The starting design is a 69-residue helical minibinder that lays its first two helices across the β-strands of its target, an archaeal protein containing an AsnC/Lrp transcription regulator ligand-binding domain.

Target sequence: MVIGITMVKVVHGQERSVYCSIKGKDGILDVYHIFGEYDFFVVLQAEGLVKLSELMENIQETHNVVLARTILVGWDSGLQEHPAAKAQV

Starting design: SSAQVEFIYEIIESLKGNPKALPIYKTMERLFQMQINQLDPNDPEDKKMIKELKEVVKILKELIKELEQ

This is the structural model for those sequences.
């Protein structure tokens, strides 16, 4: 499993709608609504870098999402591919 | 990479004064400590990242302490 942090900016006024859409996706561990330059702090978990990239793309393509920027944090428990875990996402 | 560490500091700064700062700083501390524990201290790039993340974790701990007083 790989872990990421995604900061999300949404269309003003659409925060609740986007929150519900993001929170419902597989691989979302936590979603914090922050009231600032970004709207959400999101913790992601996926079964490897390919699946993490798919989740990141899915978040970026969510209706009313303006921007999503993800930090690759690391490898969570179990057998994981190592080399790509260090790559910038 | 230094770009990711720079973004981490931007996040920390953007949360100062935010009512959600405490739980988010705690989450970041836990996640970055987990990352430190997984990196290889014998790999030169990982060693550099460990050093940078340890400084981030130190700052997060200080901010958490201030917010919990």
């Amino acid at each position: 499993m790989v872990i990421g942090i995604t900061m999300v900016k949404v269309v003003h006024g659409q925060e609740r709608s986007v929150y519900c859409s993001i929170k419902g996706k597989d691989g979302i561990l936590d979603v914090y609504h922050i009231f600032g330059e970004y709207d959400f702090f999101v913790v992601l978990q996926a079964e490897g870098l390919v699946k993490l990239s798919e989740l990141m793309e899915n978040i970026q393509e969510t209706h009313n999402v303006v921007l999503a920027r993800t930090i690759l944090v690391g490898w969570d428990s179990g057998l994981q591919e190592h080399p790509a875990a260090k790559a910038q996402v | 990479s230094s770009a990711q560490v720079e973004f981490i500091y931007e996040i920390i700064e953007s949360l100062k004064g935010n009512p959600k700062a405490l739980p988010i700083y705690k989450t970041m501390e836990r996640l970055f400590q987990m990352q430190i524990n997984q990196l290889d201290p014998n790999d030169p790039e990982d060693k550099k990242m460990i050093k940078e993340l340890k400084e981030v974790v130190k700052i997060l701990k200080e901010l958490i302490k201030e917010l919990e007083q």

Helix 1 of the binder covers the target's Met7, Ile34, Tyr38, Arg69 and Ile71. Helix 2 runs from the target's Tyr32 and Phe41, over Ile5 and Ile3, to Val73 and Trp75. All structures and binding effects here, however plausible, are computed rather than measured. Each candidate is built on, and compared with, the working design, the best one so far.

We begin with Ala3→Ser/Phe7→Gln/Arg30→Asn. The binder's Phe7 rests against the target's Met7, Tyr38, Arg69 and Ile71, while Ala3 grazes Arg69 and Arg30 has no steady partner. This variant's engagement with the target is predicted to fade sharply. No reliable bound arrangement emerges. Losing the well-packed ring is the natural suspect, though three simultaneous changes cannot establish that.

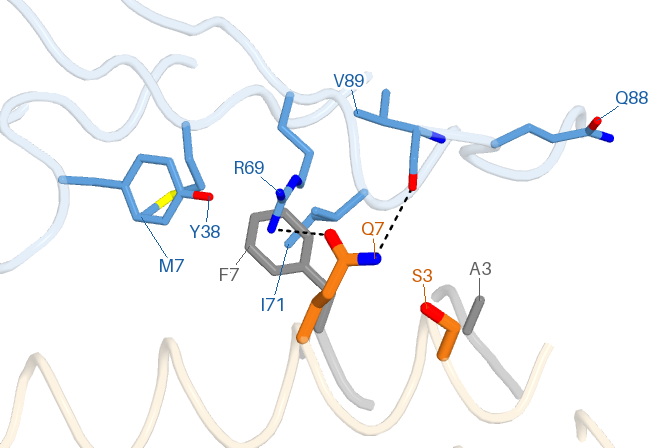
Phe7→Gln and Ala3→Ser near the target's Met7, Tyr38, Arg69 and Ile71, with old side chains gray, new ones orange and target residues blue. The close-ups each come from a single predicted structure, whose polar contacts are dashed; only those that persist from model to model count as bonds in the text.

In Ile11→Phe/Lys20→Ser, the isoleucine sits on the target's Met7 and the lysine brushes His33 and Ile34. The pair leaves a weaker predicted binder. Phe11 reaches the target's Met7, Ile34 and Phe41, and Ser20 hydrogen-bonds to the His33 backbone, but the binder's Phe32 loses the target's Ile5. Added bulk on one helix may unseat the other.

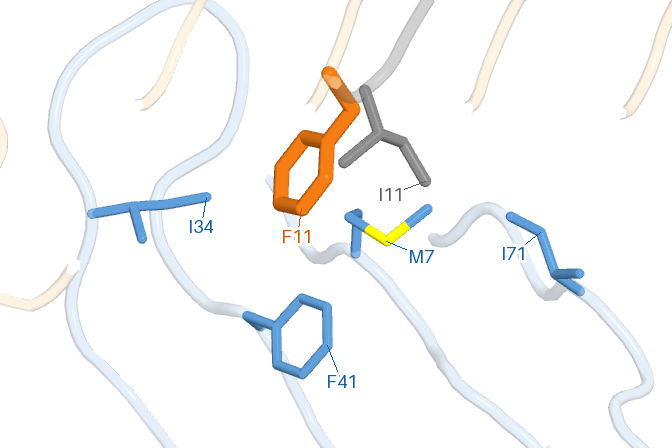
Ile11→Phe among the target's Met7, Ile34, Phe41 and Ile71.

Arg30→His/Phe32→Ser replaces an arginine without steady contacts and a ring lying on the target's Ile5 and Val73. Were the binder to take on both, the expected result would be a loss of binding. His30 finds no partner, and Ser32 only skims the target's Leu72. The binder shifts, and its Gln35 lets go of the target's Val73. Serine is probably too small and polar for this greasy patch.

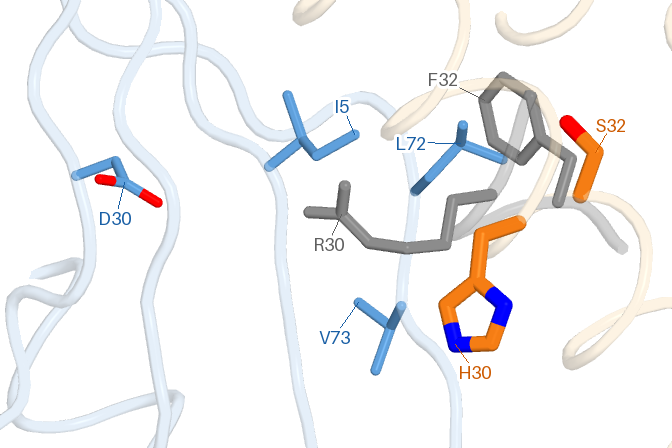
Phe32→Ser and Arg30→His with the target's Ile5, Asp30, Leu72 and Val73.

Ala3→Pro alters a residue that only grazes the target's Arg69. Predicted engagement remains steady, and the change is not kept. The contact stays marginal, and proline is generally tolerated in a helix's first turn, where its missing backbone NH matters little.

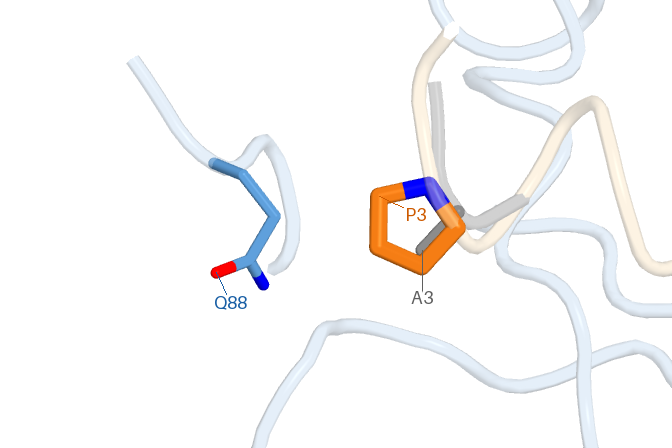
Ala3→Pro near the target's Gln88.

Phe7→Trp/Glu10→Gln/Lys20→Gln enlarges the ring that meets the target's Met7, Tyr38, Arg69 and Ile71, and removes charges lightly touching Arg69 (Glu10) and His33 and Ile34 (Lys20). The computed binder is weaker. Trp7 keeps the same partners, Gln10 has no steady one, and Gln20 skirts the target's Tyr32 and His33. These contacts do not reveal which change is responsible.

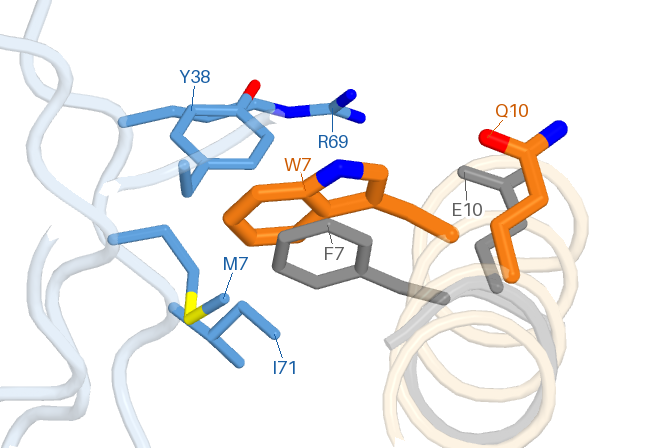
Phe7→Trp and Glu10→Gln beside the target's Met7, Tyr38, Arg69 and Ile71.

Phe7→Asn changes that same ring and nothing else. Were the binder to adopt it, the predicted loss of binding would be large. Asn7 hydrogen-bonds to the target's Arg69 and still meets Ile71, but abandons Met7 and Tyr38. The binder's Glu10 also gains a salt bridge to Arg69. Polar bonds, which compete with water, apparently cannot repay the lost hydrophobic burial.

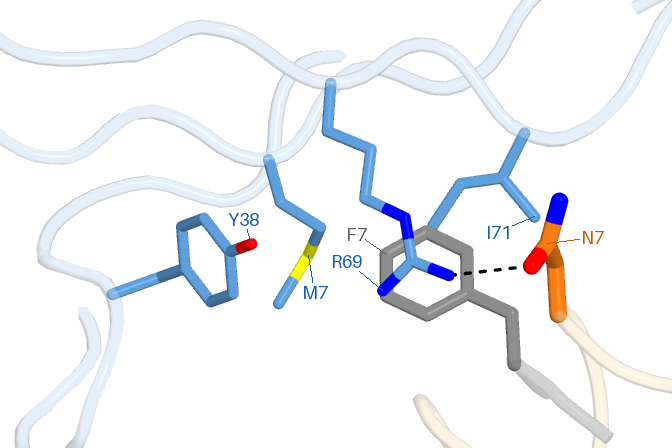
Phe7→Asn with the target's Met7, Tyr38, Arg69 and Ile71.

Ser14→Ile concerns a helix 1 serine with no steady target contact. Engagement is predicted to intensify, and this becomes the working design. Ile14 settles against the target's Tyr38. A branched hydrocarbon suits an aromatic ring, and it probably extends the buried surface along the helix.

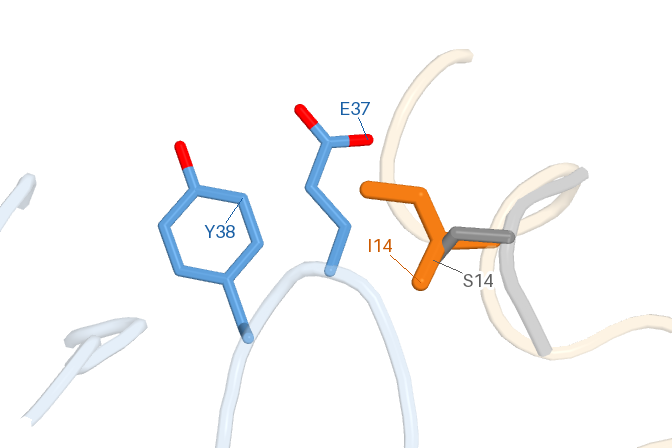
Ser14→Ile beside the target's Glu37 and Tyr38.

Phe7→Arg/Met28→Arg replaces the ring now contacting the target's Met7, Arg69 and Ile71, and a methionine lying on Phe41. The modelled binder is much weaker. It has no dependable placement, plausibly because both charges land on largely nonpolar surface, one beside the target's own Arg69.

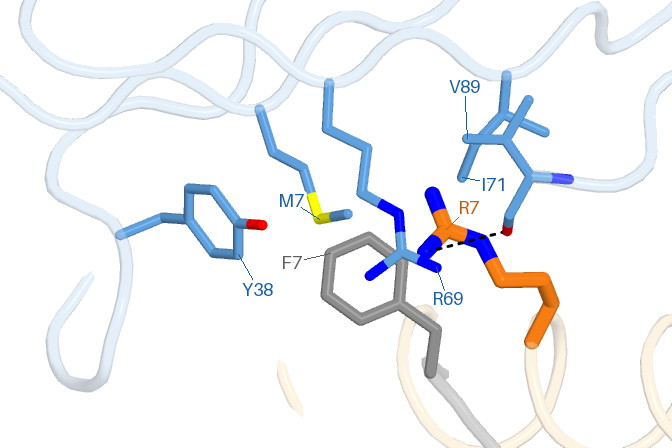
Phe7→Arg near the target's Met7, Tyr38, Arg69 and Ile71.

In Pro23→Lys/Gln38→Leu, the proline leans on the target's Tyr32, while the glutamine lies against Trp75 and hydrogen-bonds to its backbone. Taking on both would bring a predicted loss of binding. Lys23 retains the Tyr32 contact, but Leu38 merely brushes the target's Gly74 and Trp75. Leucine's side chain cannot form the hydrogen bond, which may explain the decline.

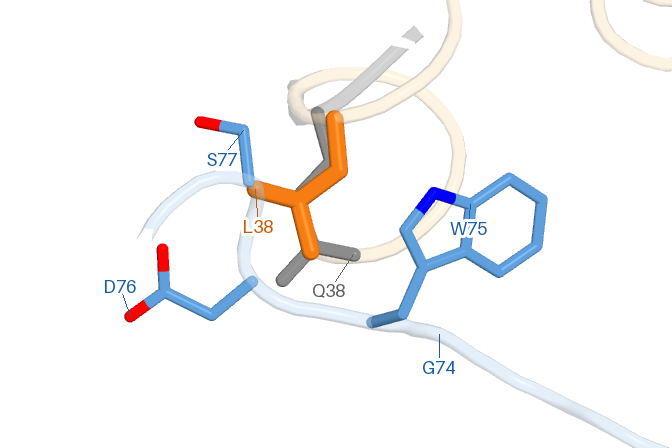
Gln38→Leu by the target's Gly74, Trp75 and Asp76.

Ala3→Pro returns, now alongside Ile14, with the alanine still at the fringe of the target's Arg69. Computed engagement holds steady, so the working design stands. Proline again makes only glancing contact, suggesting that this position contributes little.

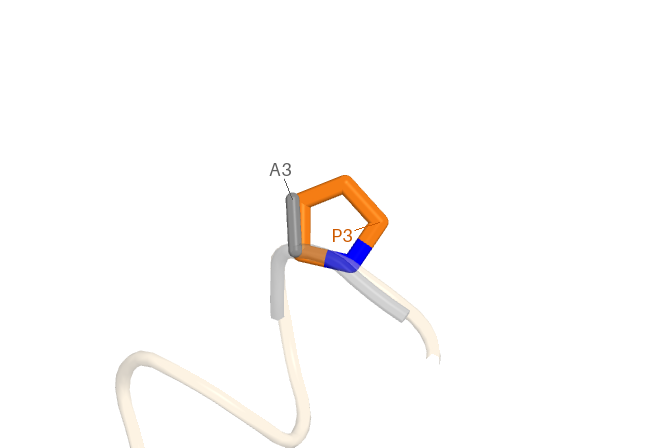
Ala3→Pro, with no target residue close enough to be drawn.

Gln4→Phe replaces a side chain that rests on the target's Ile71 and hydrogen-bonds to the Leu72 backbone. It leaves a far weaker predicted binder. No convincing complex forms. A rigid ring may not fit where a flexible polar chain meets the target's backbone.

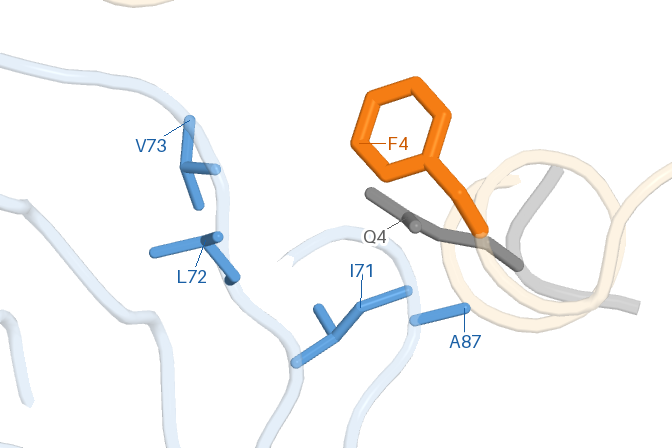
Gln4→Phe near the target's Ile71, Leu72 and Val73.

Phe7→Glu/Ile8→Tyr changes the ring on the target's Met7, Arg69 and Ile71, and a neighbor that just reaches Ile71. Were both adopted, a large loss of binding would be expected. Glu7 keeps only Ile71, while Tyr8 meets Ile71 and bonds to the target's Leu72 backbone. The binder shifts, and its Phe32 and Met34 leave the target's Ile5 and Ile3. The tyrosine seemingly cannot compensate for the missing ring.

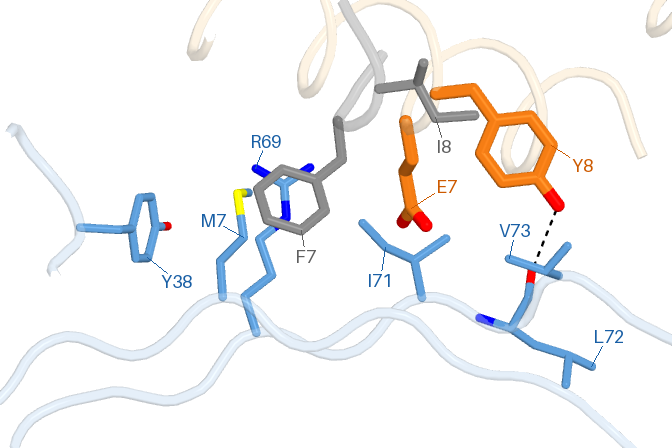
Phe7→Glu and Ile8→Tyr with the target's Met7, Tyr38, Arg69, Ile71 and Leu72.

Leu15→Met/Met34→Phe/Gln35→Trp alters residues resting on the target's Ile34, Ile3 and Val73 respectively, the glutamine also bonding to the Val73 backbone. Predicted engagement fades. Met15 loosens its hold on Ile34, and Phe34 trades Ile3 for the target's Trp75 and Asp76. Trp35 keeps the backbone bond and adds Ile71. The surrendered contacts may be worth more than the new ones, but the changes cannot be separated.

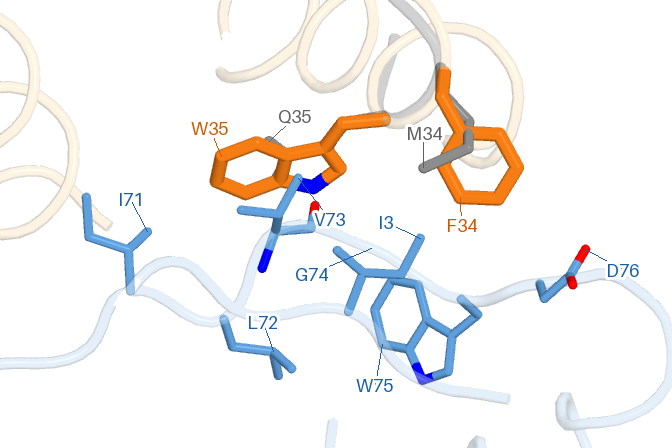
Gln35→Trp and Met34→Phe among the target's Ile3, Ile71, Val73, Trp75 and Asp76.

In Gln4→Glu/Asn18→Gln, the glutamine contacts the target's Ile71 and Leu72 backbone, and the asparagine, in the loop after helix 1, hydrogen-bonds to the Phe35 backbone. The pair leaves a stronger predicted binder and is carried forward. Glu4 retains only light contact, whereas Gln18 keeps its bond and also lies against Phe35. Its extra methylene may supply the gain, although neither change is tested alone.

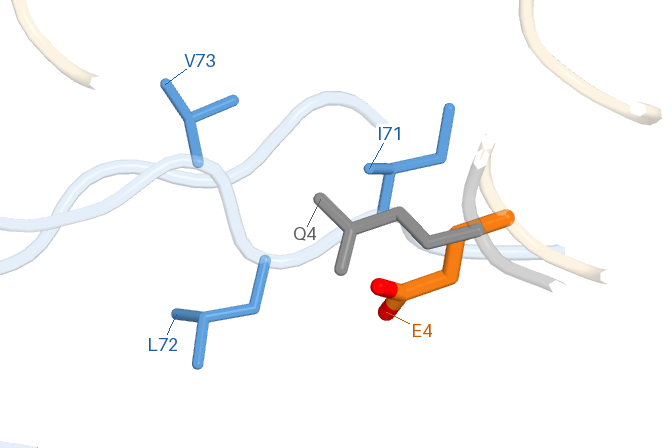
Gln4→Glu beside the target's Ile71, Leu72 and Val73.

Phe7→Glu now comes by itself, replacing the ring on the target's Met7, Tyr38, Arg69 and Ile71. Were the binder to accept it, modelled binding would fall steeply. Glu7 holds only Ile71, the binder moves, and its Ile14 and Leu31 lose the target's Tyr38 and Ile5. As with asparagine, a salt bridge from the binder's Glu10 to Arg69 brings no rescue. The ring appears to seat both helices.

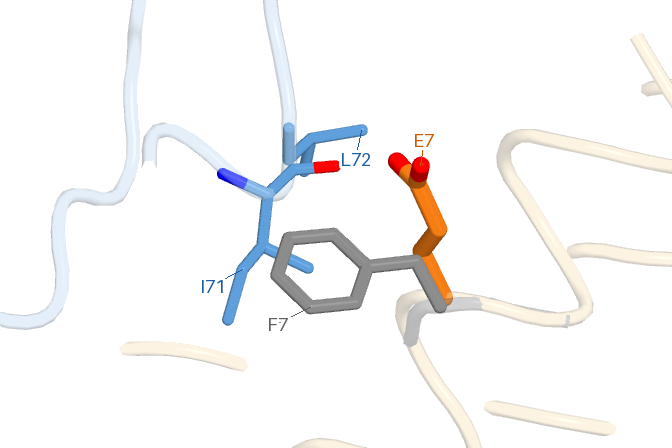
Phe7→Glu near the target's Ile71 and Leu72, with the old binder laid onto the new pose.

Ala3→Pro/Leu15→Val/Lys20→Ala changes the alanine grazing the target's Arg69, the leucine on Ile34 and the lysine now lying on Tyr32. Engagement is expected to intensify, and all three enter the working design. Val15 keeps Ile34, Ala20 lightly touches the target's Tyr32, His33 and Ile34, and the binder's Glu4 settles onto Ile71. Since proline alone was neutral earlier, the two smaller side chains may allow a closer fit, though the contacts show no clear cause.

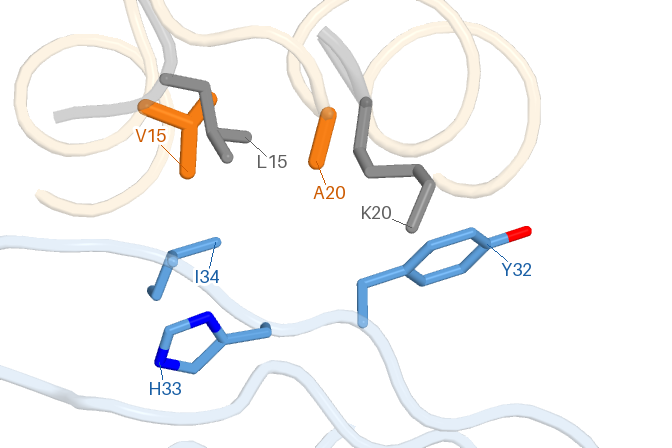
Lys20→Ala and Leu15→Val by the target's Tyr32, His33 and Ile34.

Glu4→Lys reverses the charge of a residue resting on the target's Ile71. It leaves an equally good predicted binder and is not retained. Lys4 keeps Ile71, reaches the target's Val89 and bonds to the Leu72 backbone. With glutamine, glutamate and lysine all accommodated, unlike phenylalanine, a flexible polar chain seems to matter more than charge.

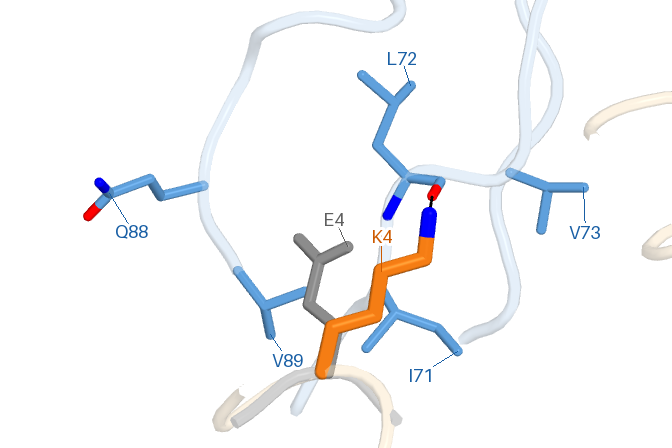
Glu4→Lys with the target's Ile71, Leu72 and Val89.

The best design overall carries Ala3→Pro/Gln4→Glu/Ser14→Ile/Leu15→Val/Asn18→Gln/Lys20→Ala. Its interface is confidently modelled, and it is predicted to bind far better than the starting design.

Final design: SSPEVEFIYEIIEIVKGQPAALPIYKTMERLFQMQINQLDPNDPEDKKMIKELKEVVKILKELIKELEQ

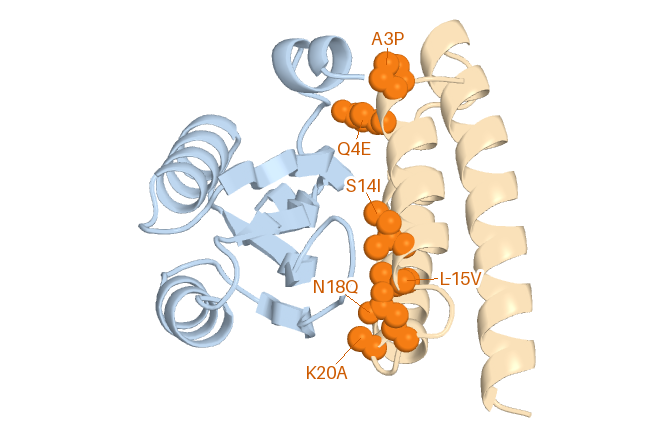
The final complex, with the target pale blue, the binder pale orange and side chains that differ from the start as orange spheres.

For this target, the predictions favor a broad hydrophobic face edged with hydrogen bonds to the target's backbone. The clearest requirement is the binder's Phe7, against the target's Met7, Tyr38, Arg69 and Ile71. Ile14 extends that face to the target's Tyr38 and is the only gain traced to a single change. The binder's Ile11, Ile24, Met28, Leu31, Phe32 and Met34 continue it across the target's Met7, Phe41, Ile5 and Ile3, though none was varied alone.

At the edges, the predictions favor glutamines at binder positions 18, 35 and 38, bonding to the backbones of the target's Phe35, Val73 and Trp75. Position 4 suits a flexible polar residue, and position 3 accepts alanine or proline. Small side chains at 15 and 20 are favored, but only as part of a combination.

The predictions argue most strongly against polar or charged residues at binder position 7 and phenylalanine at position 4. Less certainly, they discourage stripping hydrophobic bulk from 28 or 32, adding rings at 11, 34 or 35, and giving up the hydrogen bond at 38. Throughout, they favor additions that leave the existing hydrophobic packing in place.